# Designing a minibinder for the NudC domain-containing protein 2 CS domain

The target is the CS domain of mouse NudC domain-containing protein 2.

Target sequence: CGTPWGQWYQTLEEVFIEVQVPPGTRAQDIQCGLQSRHVALAVGGREILKGKLFDSTIADEGTWTLEDRKMVRIVLTKTKRDAANCWTSLL

Starting binder: SLRRRIRRVLRRLLRILRRELGIRFSRSRARALYKVIRIAFERSRRGIRLYVEINGDLFEIYIKNGILYVIVRGQVFRIPVN

Backbone model:
């Protein structure tokens, strides 16, 4: 699914959030909060994404990475992993 | 399989981090690190470097020429991915 800041998509078990960031962004410029049902991402103090997730995730398994200083990728683990629990929205 | 290879590399990395730096990961944080290593495998042909903060430490991670490079606390660790 496309968004103004990038895209998100999912598998049966995981949710992926990909956010385009300005060239030259450093990892220390990123503030990312991952909670069971909430996500927040700010880059250089500018809030990009914040809200309540469609469904719960395992908070301590969540991670984010900065790829080649071009994109932040967040990977979340769903608590409910069967086909009946396909997310119809990110938030 | 790729999953088995990632798990082997992860076990090796966790042992090295504990031995050399005293860094220990909970089961959940080790699973988070698994996800990062998986991305590194997916990006290996392009040599993309990943930057991630885990437990207050900044990691730089990538795979090049069959070796996983992990840079943390100013040290470089090299783990063959076979």

Every structure and binding outcome here is computed rather than measured.

## The strand pairing and its neighbors

Q: Round 1 makes A32K and Y51I. The binder's helix 2 residue Ala32 touches target Glu61, and its strand 1 residue Tyr51 pairs backbones with target Leu66. What happens to predicted affinity?

A: It falls sharply, and the binder cannot be placed reliably. Lysine may crowd the interface, but neither substitution is tested alone.

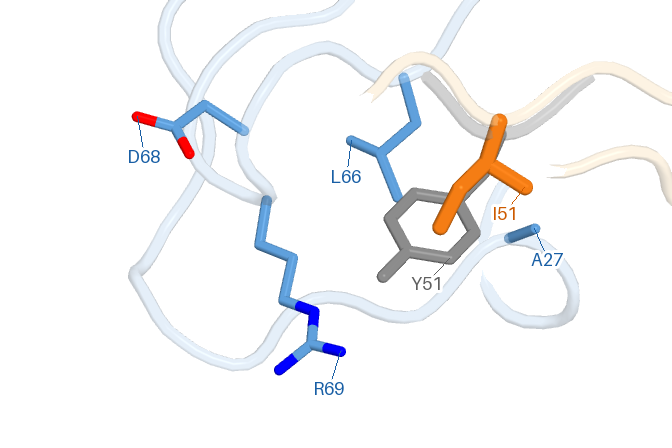
Y51I, with the old side chain gray, the new orange, and target Ala27, Leu66, Asp68 and Arg69 blue. Only one of the repeated predictions is pictured each time, with dashes for its possible hydrogen bonds; a bond that most other predictions lack is treated as absent in the text.

Q: Round 2 makes Y51E, beside target Leu66, and L58F, where strand 2 touches target Ala27. Might poorer binding be expected?

A: No; predicted binding improves, and both substitutions carry forward. Glu51 keeps the pairing, forms salt bridges with target Arg26 and Arg69, and hydrogen-bonds to Ala27's backbone. Phe58 additionally reaches target Gln28. Complementary charge and broader packing may both help.

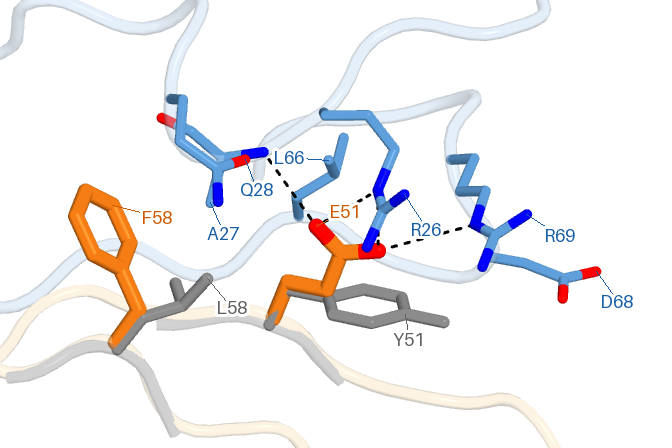
Y51E and L58F with target Arg26, Ala27, Gln28 and Arg69.

Q: Round 3 makes Y34F (helix 2), D57N (strand 2) and F58I. Only Phe58 has steady contacts, with target Ala27 and Gln28. Is predicted binding preserved?

A: No, it is reduced. Ile58 only grazes those residues, suggesting that the aromatic ring's reach matters.

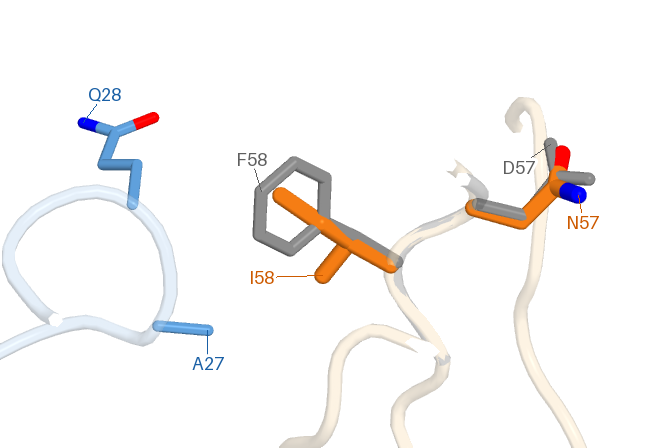
F58I and D57N with target Ala27 and Gln28.

Q: Round 4 makes R29H and E51D. Arg29, on helix 2, hydrogen-bonds to the target backbone at Asp60 and Gly62; Glu51 bridges target Arg26 and Arg69. How would you describe the impact on binding?

A: Strongly negative in the prediction, with no dependable binding arrangement. Either shorter side chain may fail to reach its partners.

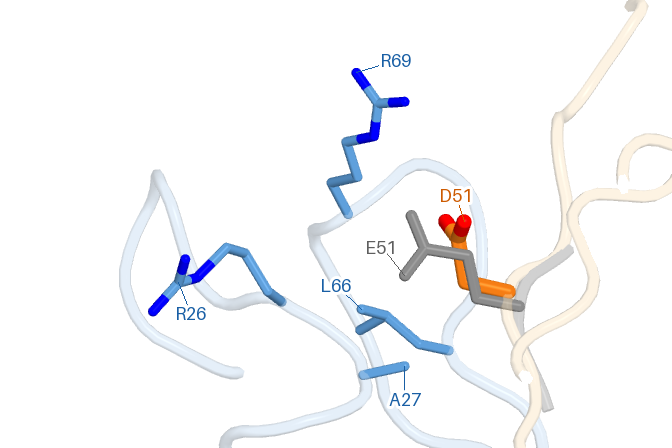
E51D with target Arg26, Ala27, Leu66 and Arg69.

## Helix 2, the loop and strand 1

Q: Round 5 makes K35Y and R43Y on helix 2. Lys35 forms a salt bridge with target Glu14 and contacts Glu61, Thr63, Val75 and Thr77. Arg43 pairs with target Glu67, near positively charged Arg73. Should I expect binding to change?

A: Yes, it is predicted to worsen. Tyr35 contacts only target Glu14, while Tyr43 hydrogen-bonds to target Glu67 and Arg73. Losing lysine's charge and network is the likely cost.

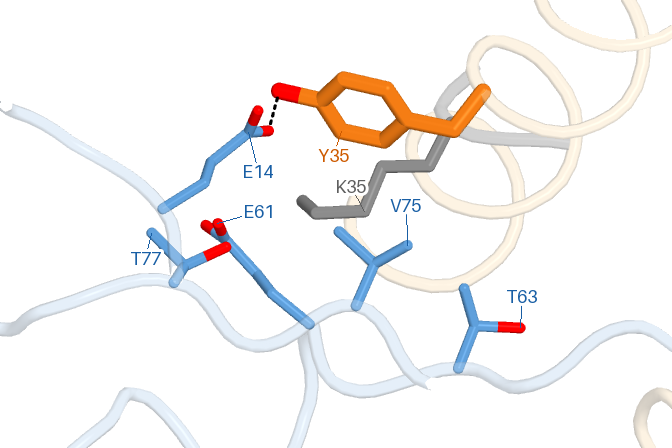
K35Y with target Glu14, Glu61, Thr63, Val75 and Thr77.

Q: Round 6 makes R38W, R43Y and I48R. Helix residues Arg38 and Arg43 pair with target Glu14 and Glu67 respectively; loop residue Ile48 touches target Glu67 and Asp68. How does this compare with the best design so far?

A: It probably matches it, so the round 2 design stays. Trp38 loses contact, Tyr43 hydrogen-bonds to target Arg73, and Arg48 pairs with target Glu67. Gains may offset losses.

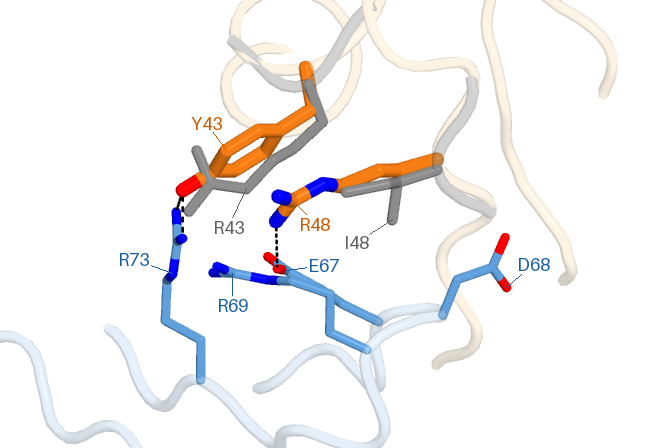
R43Y and I48R with target Glu67, Asp68, Arg69 and Arg73.

Q: Round 7 makes S28A and V52T. Ser28, on helix 2, hydrogen-bonds to target Asp60; Val52, on strand 1, rests against target Thr65. What happens to predicted affinity?

A: It rises greatly, and both substitutions are kept. Ala28 still touches Asp60, without the hydrogen bond. Threonine, shaped like valine but carrying a hydroxyl, retains the packing and hydrogen-bonds to the backbone of target Trp64, plausibly securing the strand pairing.

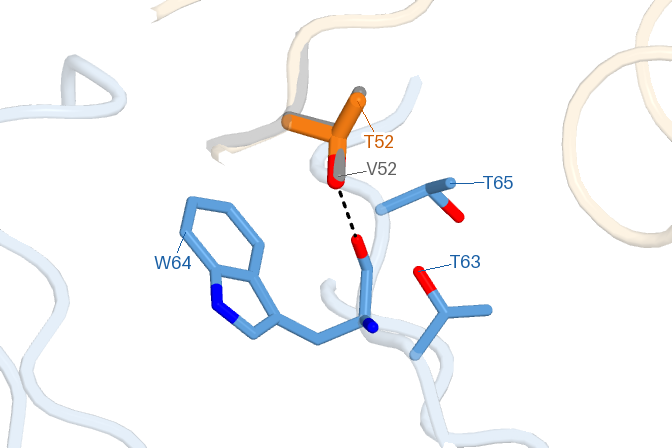
V52T with target Thr63, Trp64 and Thr65.

Q: Round 8 makes I48T, I54F (strand 1) and Q75R (strand 4). Only Ile48 consistently touches the target, at Glu67 and Asp68. Might weaker binding be expected?

A: No; binding is predicted to improve, and all three carry forward. Thr48 adds a hydrogen bond to target Asp68, as does binder Arg49's backbone. Phe54 brushes target Thr63, and Arg75 makes no lasting contact. The loop bonds are a plausible cause, though no substitution is isolated.

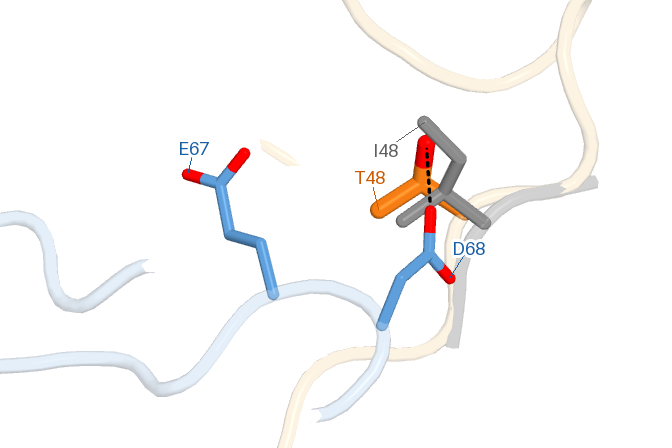
I48T with target Glu67 and Asp68.

## Early helix 2 and the strands

Q: Round 9 makes I6V, at a helix 1 position without steady target contact, and A28S, against target Asp60. Is predicted binding preserved?

A: Yes, essentially; the round 8 design stays. Ser28 still touches Asp60. This tolerance suggests that V52T drives the gain in round 7.

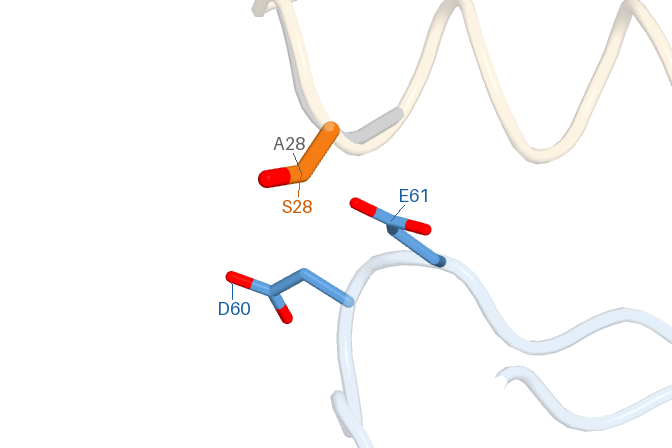
A28S with target Asp60 and Glu61.

Q: Round 10 makes R29N and E51Y. Arg29 holds the target backbone at Asp60 and Gly62, and Glu51 bridges target Arg26 and Arg69. What impact on binding do you predict?

A: Negative, most likely. Asn29 bonds only to Asp60. Tyr51 keeps the backbone pairing and hydrogen-bonds to Arg69, but both salt bridges vanish. Either loss could explain the decline.

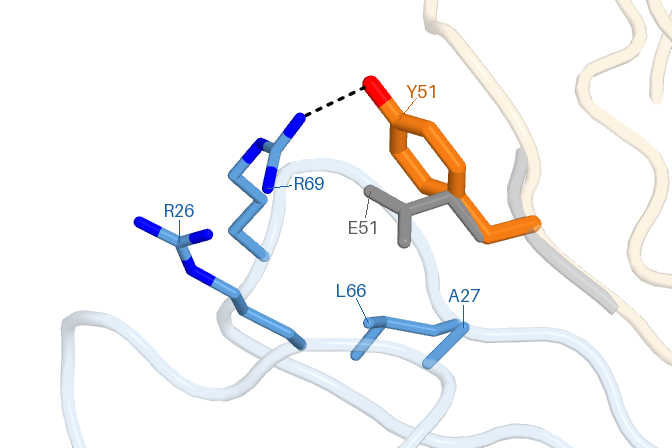
E51Y with target Arg26, Ala27, Leu66 and Arg69.

Q: Round 11 makes A28L, against target Asp60, and F58Y, against target Ala27 and Gln28. Should I expect binding to stay intact or change?

A: It is predicted to stay intact, and neither is adopted. Leu28 additionally reaches target Ile58 and Glu61, without evident benefit. Binder Tyr58 preserves the ring's contacts, so either aromatic seems to serve.

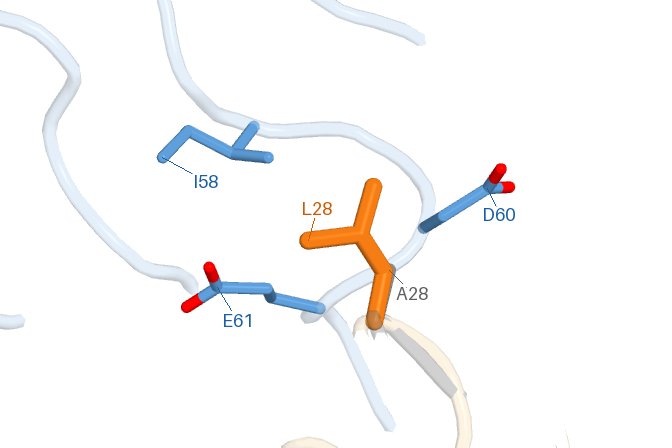
A28L with target Ile58, Asp60 and Glu61.

## The C-terminal half of helix 2

Q: Round 12 makes R43E and R45S. Arg43 pairs with target Glu67 near Arg73; Arg45 has no steady target partner. How does this compare with the best design so far?

A: It probably performs alike and is not kept. Glu43 pairs with target Arg69 and Arg73 but lies near Glu67, so either charge apparently meets both attraction and repulsion.

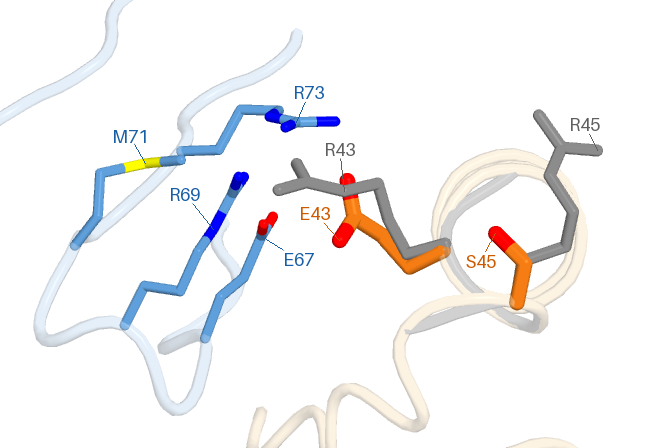
R43E and R45S with target Glu67, Arg69 and Arg73.

Q: Round 13 replaces the same arginines through R43D, beside target Glu67, and R45P. What happens to predicted affinity when A28S, against target Asp60, joins them?

A: It is about unchanged, and none is retained. Asp43 forms no salt bridge, Pro45 has no steady contact, and Ser28 still touches Asp60. The bridge from position 43 appears dispensable.

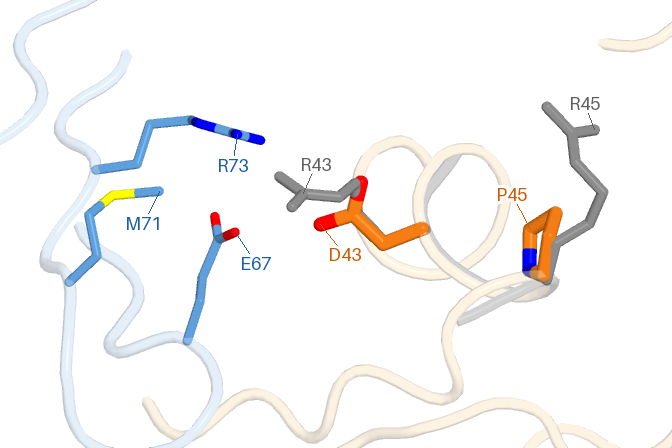
R43D and R45P with target Glu67, Met71 and Arg73.

Q: Round 14 makes R38Y and I39H. Arg38 pairs with target Glu14, and Ile39 lies against target Arg73. Might poorer binding be expected?

A: Yes, poorer binding is predicted. Tyr38 loses contact, while His39 hydrogen-bonds to target Thr65, Glu67 and Arg73. Those bonds may not repay stripping water from polar groups. The lost salt bridge could also matter, although round 6 tolerates its removal.

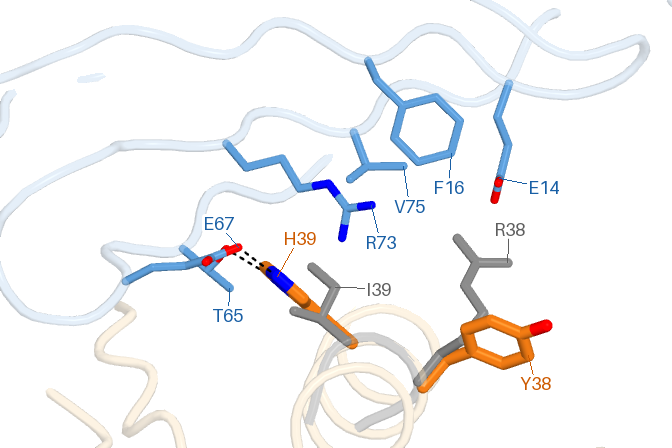
R38Y and I39H with target Glu14, Thr65, Glu67 and Arg73.

## The whole interface

The best design overall comes from round 8 and is predicted to bind far better than the start. It carries S28A, I48T, Y51E, V52T, I54F, L58F and Q75R.

Final binder: SLRRRIRRVLRRLLRILRRELGIRFSRARARALYKVIRIAFERSRRGTRLETEFNGDFFEIYIKNGILYVIVRGRVFRIPVN

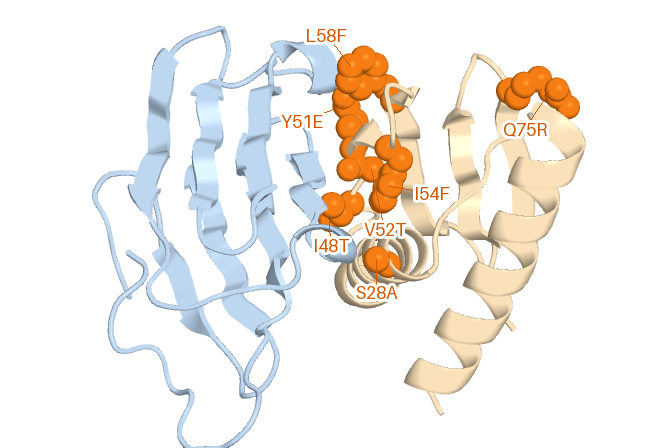
The final complex, with the target pale blue, the binder pale orange and changed side chains as orange spheres.

The predictions favor a binder strand paired with the target around Leu66. Glutamate at binder position 51 meets target Arg26 and Arg69, threonines at 48 and 52 add hydrogen bonds, and an aromatic ring at 58 covers target Ala27 and Gln28.

On helix 2, they favor long, positive side chains at 29 and 35, small Ala32, and Arg38 together with hydrophobic Ile39. Positions 28, 43 and 45 tolerate variety.

The predictions discourage shortening residue 29, shortening or neutralizing Glu51, placing lysine at 32 or tyrosine at 35, and removing the ring at 58. Each preference is an inference from substitutions tested in combination.